# Fitting a minibinder to RecX, one round at a time

The surface this minibinder covered on RecX, a regulatory protein from Muribaculaceae, was largely helical. It combined nonpolar leucine, valine, proline and alanine side chains with a tyrosine, a few small polar residues and several positively charged arginines. The 64-residue binder faced it mainly with helices 3 and 4.

Target sequence, possibly a single domain of the protein: MISKKTEISPDKALERLEALCAKSERCTEEVRRKLYAWRIGPEDIDSIISSLKERRYIDDERFAHAYVRDKWLFSHWGRRKILMGLAAKRIPSDMAKEAVDEEIDQDRYYAGLLHAACARLLRLGGVEAGYEGGTKVLRSLVSAGYEPSLAARAVREAAMQIADEAEVYGGESD

Starting binder: MTDEERLKALSRSELILMVRAHEGIRELLALAGQDVEDLTNDEIIEVLLVLVQDPKAKRLLASY

Predicted structure:
Amino acid sequence: MISKKTEISPDKALERLEALCAKSERCTEEVRRKLYAWRIGPEDIDSIISSLKERRYIDDERFAHAYVRDKWLFSHWGRRKILMGLAAKRIPSDMAKEAVDEEIDQDRYYAGLLHAACARLLRLGGVEAGYEGGTKVLRSLVSAGYEPSLAARAVREAAMQIADEAEVYGGESD
Amino acid sequence: MTDEERLKALSRSELILMVRAHEGIRELLALAGQDVEDLTNDEIIEVLLVLVQDPKAKRLLASY
């Protein structure tokens, strides 16, 4: 093996990672990718990761829970997209599913989905959005990671609520 | 009979055939990485009810 002089020593890499992990949650895979980019050798990578885990600077379970909360509440992702994001970070499937099940309250999840469906239908003209508007909204919600059947239910309920409000407020109709 | 009542009267194999005949539904499920075989009858019906207003789907449903 041709040993390249690393741009950063293993001890310096550990110090930098401790500082980075103190600022925000990071998972093992994120740390490993950064160590590769710094050209740290394989044995030193394993040692650094073991040290960070032992000192609780990283914890993949803790990371998964934080990731789910962030993506659901602030990025407005559905479960499927959140699970795909965790898989891309090499979080074990059972750990990812447990984090989703624990952090996502089903009633609040559906309420947020219904709110998003309403907002998107109104943007397309409310009652005037019609069948084509409904299918467009359904596709956009599935793209955001919401389950197709749940998103379909939310679109139908949103359309009914919009139609009911238009009737009650004597909506102008031609 | 409502569209929901008509759909609930269909067998599972009939529901699956309706999904497979409808390009829009196939594309939606593919976007979600799902196969229709992974869905329950009620889940299939929820998706179909959004798309029942499509003229092709209305004609097909009315033939049952």

All structures and binding changes here were computed, not measured. Each round mutated the template, meaning the best design so far, and was compared with it. Residues numbered 80 or higher belong to the target, and all others named belong to the binder.

## Round 1: Glu43→Thr and Asp54→Ala

Introducing Glu43→Thr and Asp54→Ala sharply lowered predicted binding. In the starting design, Glu43 on helix 4 lay against the target's Ser149, and Asp54, in the following loop, against Tyr131. The variant could not be placed reliably on RecX. Losing negative charge opposite an arginine-rich surface may have contributed, but neither mutation could be blamed alone. The starting design remained the template.

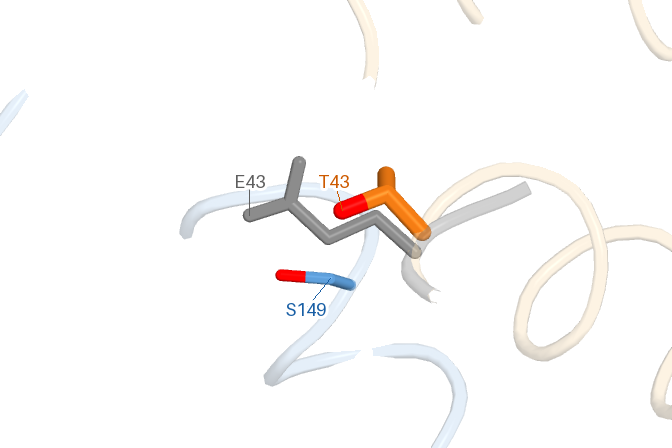
Glu43→Thr beside the target's Ser149, with the old side chain in gray, the new one in orange and the target residue in blue. Dashes in these pictures mark polar contacts in a single prediction; the text goes by what most predictions agree on, which may be fewer bonds.

## Round 2: Ala32→Lys

With Ala32→Lys, the modelled complex was far less stable. Ala32, on helix 3, had nestled against the target's Pro148 and made a backbone hydrogen bond to Arg80. No dependable binding geometry emerged for the variant, which was dropped. A plausible reason is that lysine brought positive charge too close to that arginine.

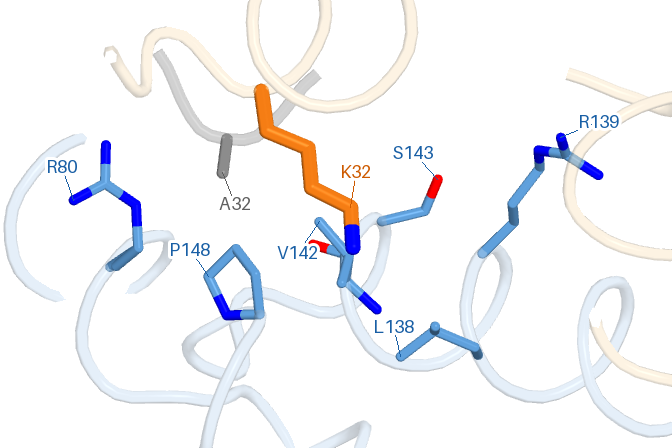
Ala32→Lys, overlaid on the template's pose, near the target's Arg80, Val142 and Pro148.

## Round 3: Leu51→Val and Gln53→Asn

The variant carrying Leu51→Val and Gln53→Asn roughly kept its predicted affinity. Both mutations shortened helix 4 side chains. Leu51 had rested on the target's Thr135 and Gln53 on Tyr131, whereas their replacements only grazed those partners. Loosening these contacts apparently cost little, but without a gain the template stayed.

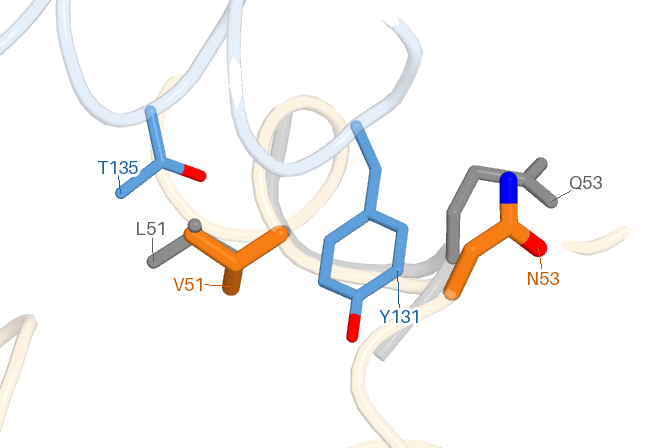
Leu51→Val and Gln53→Asn with the target's Tyr131 and Thr135.

## Round 4: Glu14→Gln and Asp54→Gly

Introducing Glu14→Gln and Asp54→Gly raised predicted binding. Position 14, on helix 2, had no lasting target contact in either form. Gly54 gave up most of the aspartate's contact with the target's Tyr131, while the binder's Leu51 gained a backbone hydrogen bond to that tyrosine. Glycine's flexibility may have let the end of helix 4 settle differently, although the two mutations were not tested separately. Both entered the template.

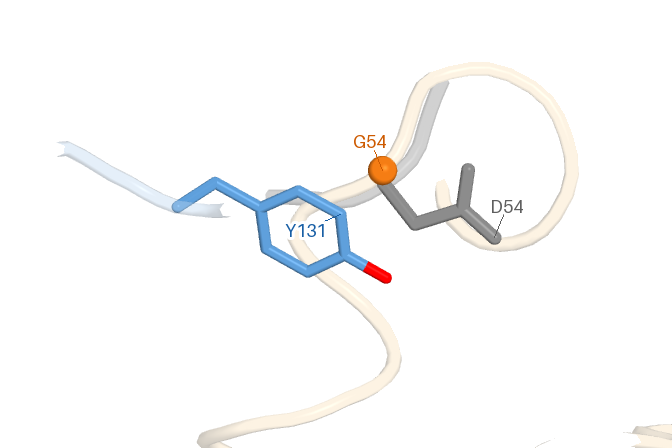
Asp54→Gly next to the target's Tyr131.

## Round 5: Leu51→Phe

Once the binder acquired Leu51→Phe, the computed complex was more stable. Like the leucine, Phe51 pressed against the target's Thr135 and Leu138, though the backbone hydrogen bond to Tyr131 disappeared. On helix 3, Leu31 shifted from the target's Val142 and Ser143 to Arg139. The broad aromatic ring probably covered the threonine's methyl group and the neighboring leucine more fully. Phe51 was carried forward.

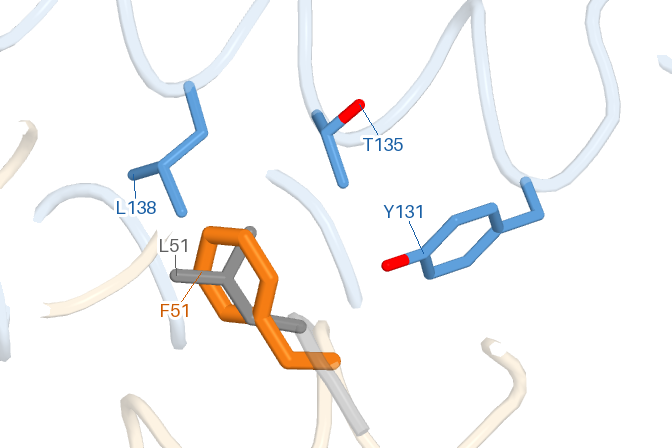
Leu51→Phe among the target's Tyr131, Thr135 and Leu138.

## Round 6: Leu31→Ile and Phe51→Leu

The Leu31→Ile, Phe51→Leu variant lost predicted affinity. Ile31 traded the target's Arg139 for Val142 and Ser143, and the binder's Glu27 gained a salt bridge to Arg139. Leu51 still reached the target's Thr135 and Leu138, but without a ring. The loss agreed with round 5's preference for an aromatic residue here, though isoleucine may have played a part. Neither mutation was kept.

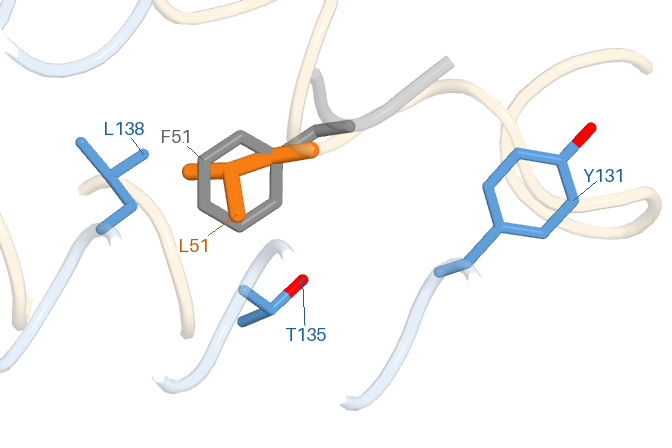
Phe51→Leu with the target's Tyr131, Thr135 and Leu138.

## Round 7: Leu49→Ile and Gly54→Asp

Introducing Leu49→Ile and Gly54→Asp left predicted binding essentially intact. Ile49, on helix 4, leaned on the target's Arg156 as leucine had, and Asp54 restored fuller contact with Tyr131. Arg156 also gained a salt bridge with the binder's Glu4 and lost contact with Val50. These shifts may have cancelled out, or glycine may have mattered less than round 4 suggested. The template was unchanged.

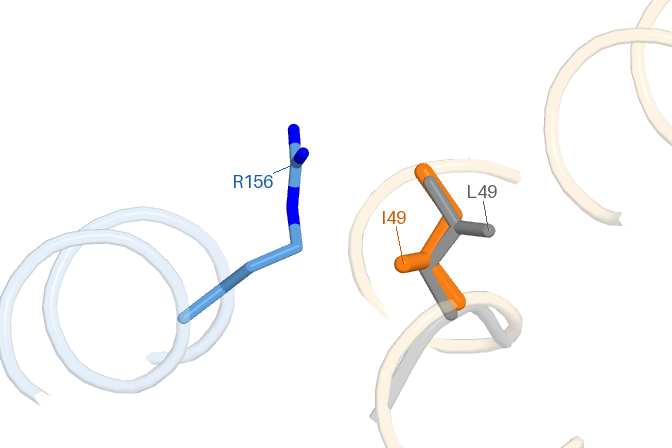
Leu49→Ile beside the target's Arg156.

## Round 8: Glu46→Asp and Gly54→Tyr

With Glu46→Asp and Gly54→Tyr, the modelled complex was less stable. From helix 4, Glu46 had formed salt bridges to the target's Arg153 and Arg156. Aspartate, one carbon shorter, still met Ser149 and Arg153 but lost the bridge to Arg156. Tyr54 settled against the target's Tyr131, and the binder's Val50 picked up Thr135. The acid's reduced reach is one possible cause, and replacing a flexible loop glycine is another. Both mutations were discarded.

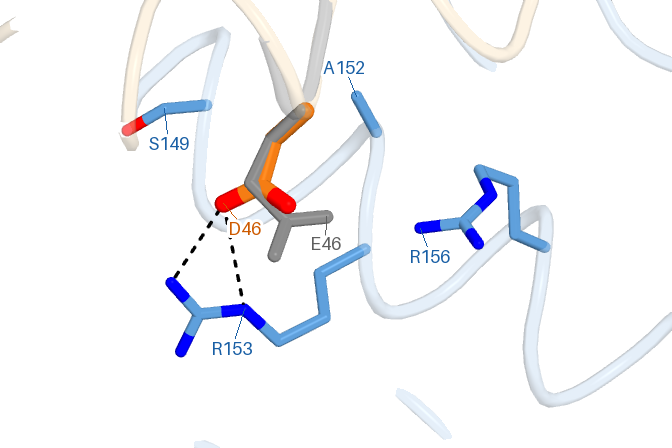
Glu46→Asp facing the target's Ser149, Arg153 and Arg156.

## Round 9: Leu28→His, Leu49→Tyr and Phe51→Arg

The variant combining Leu28→His, Leu49→Tyr and Phe51→Arg lost a great deal of predicted affinity. Leu28, on helix 3, had fitted against the target's Leu138, Arg139 and Val142, with Leu49 on Arg156 and Phe51 on Thr135 and Leu138. The variant's position was too uncertain to assign new contacts. Polar histidine and charged arginine probably suited the greasy patch around Leu138 poorly, but individual effects were unresolved. The template stood.

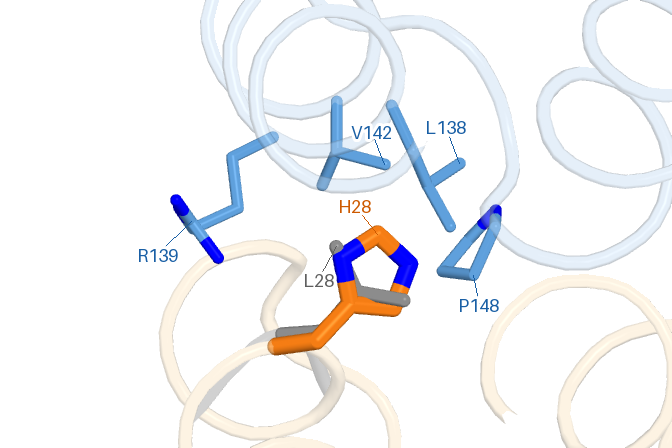
Leu28→His, superimposed on the template's pose, near the target's Leu138, Arg139 and Val142.

## Round 10: Leu39→Met, Phe51→Tyr and Ala57→Gly

Introducing Leu39→Met, Phe51→Tyr and Ala57→Gly strengthened predicted binding. Tyr51 kept an aromatic ring against the target's Thr135 and Leu138. Positions 39, in a loop, and 57, on helix 5, made no persistent target contact before or after. Elsewhere, the binder's Leu31 regained the target's Val142, and Gly33 added a backbone hydrogen bond to Arg80. That hinted at a subtle reseating, but the contacts did not reveal which mutation was responsible. All three joined the template.

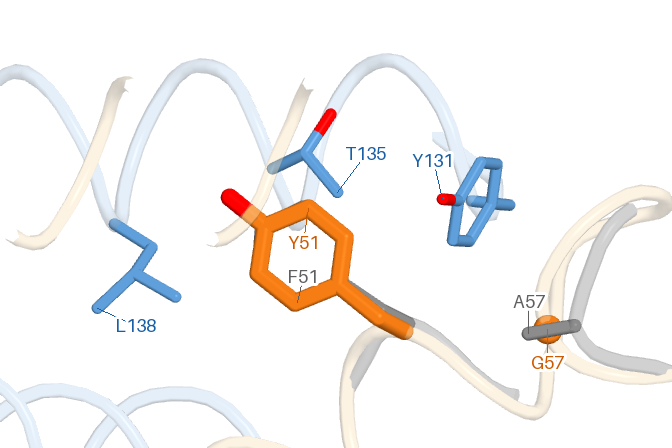
Phe51→Tyr and Ala57→Gly, shown with the target's Tyr131, Thr135 and Leu138.

## Round 11: Glu46→Gln

After Glu46→Gln, the computed complex was about as stable as before. Glutamine preserved glutamate's length and its packing against the target's Ser149 and Arg153, but a hydrogen bond to Arg156 replaced the salt bridges. Meanwhile, the binder's Asp42 formed a salt bridge with Arg153. Reach thus seemed more important than negative charge here, at least with another acid nearby. The template retained Glu46.

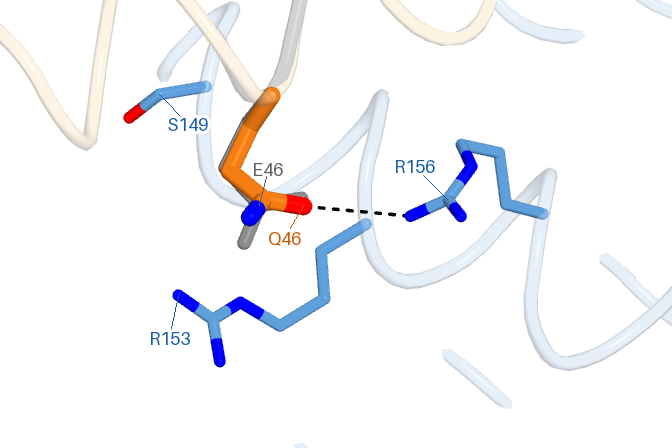
Glu46→Gln opposite the target's Ser149, Arg153 and Arg156.

## Round 12: Glu43→Gln and Gln53→Glu

The Glu43→Gln, Gln53→Glu variant held roughly the same predicted affinity. Gln43 still lay against the target's Ser149, and Glu53 against Tyr131. The pair moved a negative charge along helix 4 while preserving side-chain size and net charge, which may explain the indifference. Neither was adopted.

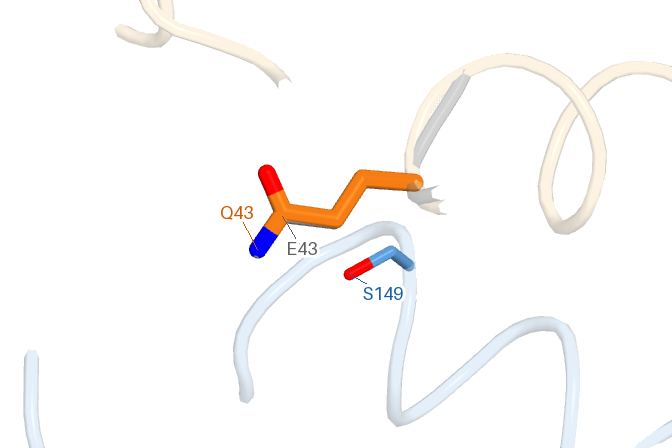
Glu43→Gln next to the target's Ser149.

## Round 13: Glu27→Trp, Leu28→Glu and Val50→Phe

Introducing Glu27→Trp, Leu28→Glu and Val50→Phe greatly weakened predicted binding. Trp27 only brushed the target's Arg139, with which Glu27 had formed a salt bridge. Glu28 took over that bridge but abandoned leucine's contacts with Leu138 and Val142.

On helix 4, Phe50 kept the target's Leu138 but exchanged Ala152 and Arg156 for Gly134, Thr135 and Val155. The binder's Leu31 also lost Arg139, and Tyr51 lost Thr135. Charge and bulk together probably disrupted the nonpolar center of the interface, and the variant was set aside.

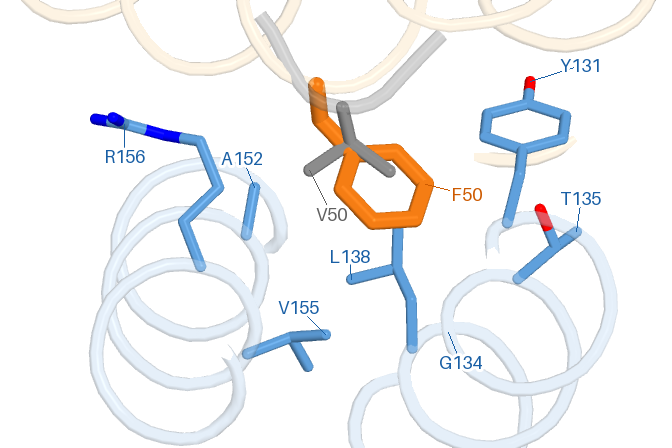
Val50→Phe among the target's Gly134, Thr135, Leu138, Ala152, Val155 and Arg156.

## Round 14: Gln34→Lys, Glu46→Arg and Pro55→Ile

With Gln34→Lys, Glu46→Arg and Pro55→Ile, the modelled complex was much less stable. Loop residue Gln34 had skimmed the target's Arg80 and Pro148, Glu46 had paired with Arg153 and Arg156, and Pro55 on helix 5 had lightly met Tyr131. The variant had no trustworthy bound arrangement. Repulsion between the new positive charges and the target's arginines seemed likely, though removing proline could also have altered the backbone. None was carried forward.

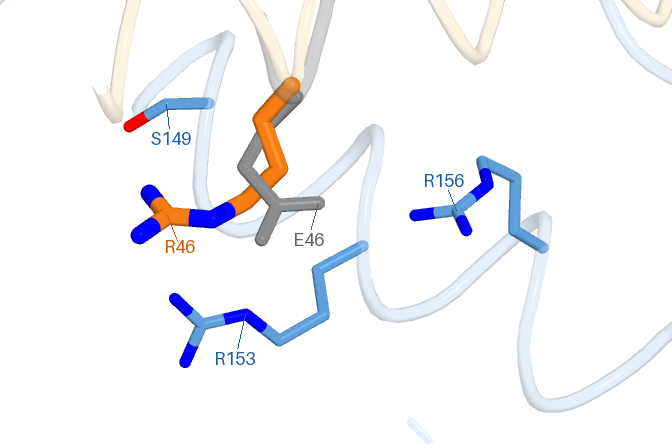
Glu46→Arg, overlaid on the template's pose, with the target's Ser149, Arg153 and Arg156.

## Round 15: Ala32→Tyr

The Ala32→Tyr variant kept about the same predicted affinity. Tyr32 retained the backbone hydrogen bond to the target's Arg80 and the contact with Pro148, and also spread across Arg80, Val142, Gly145, Tyr146 and Glu147. However, the binder's Leu31 lost Val142, Gly33 lost its bond to Arg80, and Val47 lost Ser149, perhaps offsetting the gains. Room for tyrosine suggested that lysine's problem in round 2 was charge more than size. Ala32 stayed in the template.

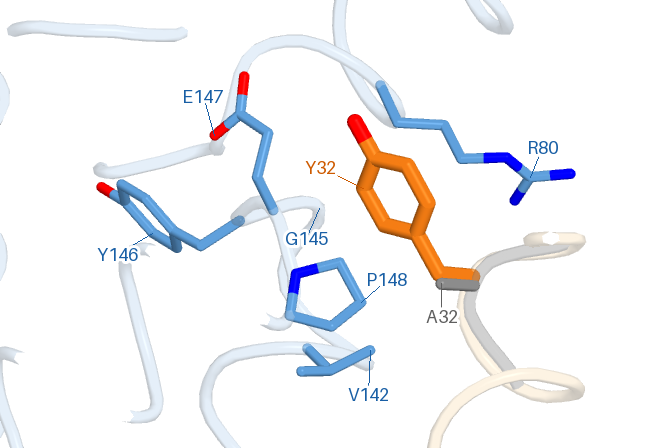
Ala32→Tyr with the target's Arg80, Val142 and Gly145 through Pro148.

## Round 16: Glu43→Tyr and Val47→Ile

Introducing Glu43→Tyr and Val47→Ile left predicted binding about level. These larger helix 4 residues found no new partners: Tyr43 remained on the target's Ser149, and Ile47 on Pro148 and Ser149. The binder's Gly33 lost its backbone hydrogen bond to Arg80. Extra bulk apparently offered little here, and the template was retained.

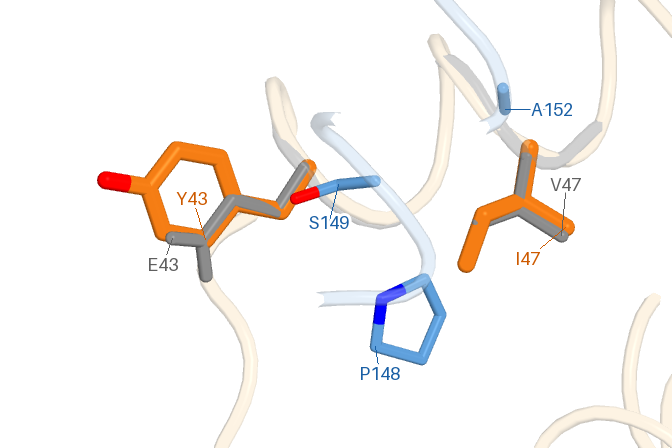
Val47→Ile and Glu43→Tyr near the target's Pro148, Ser149 and Ala152.

## The final design

The round 10 design ranked best overall, with far better predicted binding than the start. It carried Glu14→Gln, Leu39→Met, Leu51→Tyr, Asp54→Gly and Ala57→Gly, and its interface was modelled with confidence.

Final binder: MTDEERLKALSRSQLILMVRAHEGIRELLALAGQDVEDMTNDEIIEVLLVYVQGPKGKRLLASY

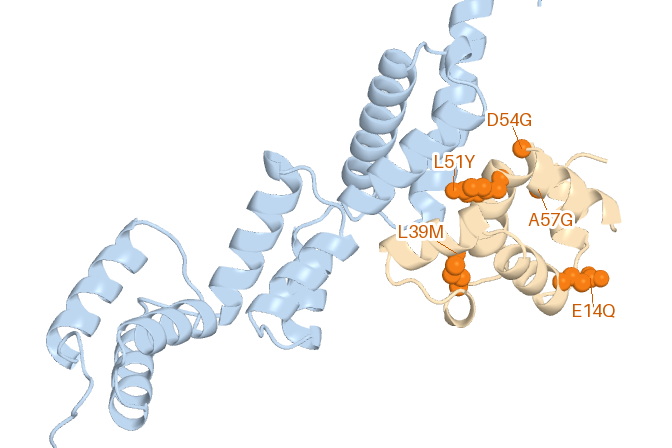
The whole final complex, with RecX in pale blue, the binder in pale orange and side chains that differ from the start as orange spheres.

## What RecX wants from a binder

The predictions favored a nonpolar center, with the binder's Leu28, Leu31 and Val50 covering the target surface around Leu138, Val142 and Ala152. Beside them, an aromatic ring at position 51 suited the target's Thr135 and Leu138. The binder's Leu29, Ala32 and Val47 gathered around Pro148, while the backbone at positions 32 and 33 hydrogen-bonded to Arg80.

Around that center, the preferred design offered acids to the target's arginines: Glu27 to Arg139, and Glu46 to Arg153 and Arg156. Glutamine, with similar reach, served about as well at position 46, and positions 43 and 53 each tolerated more than one substitution.

The predictions disfavored lysine at position 32. With less certainty, because the mutations came in groups, they also argued against polar or charged residues at 28, arginine at 46 or 51, a shorter acid at 46, a bulky ring at 50, and threonine at 43 combined with alanine at 54.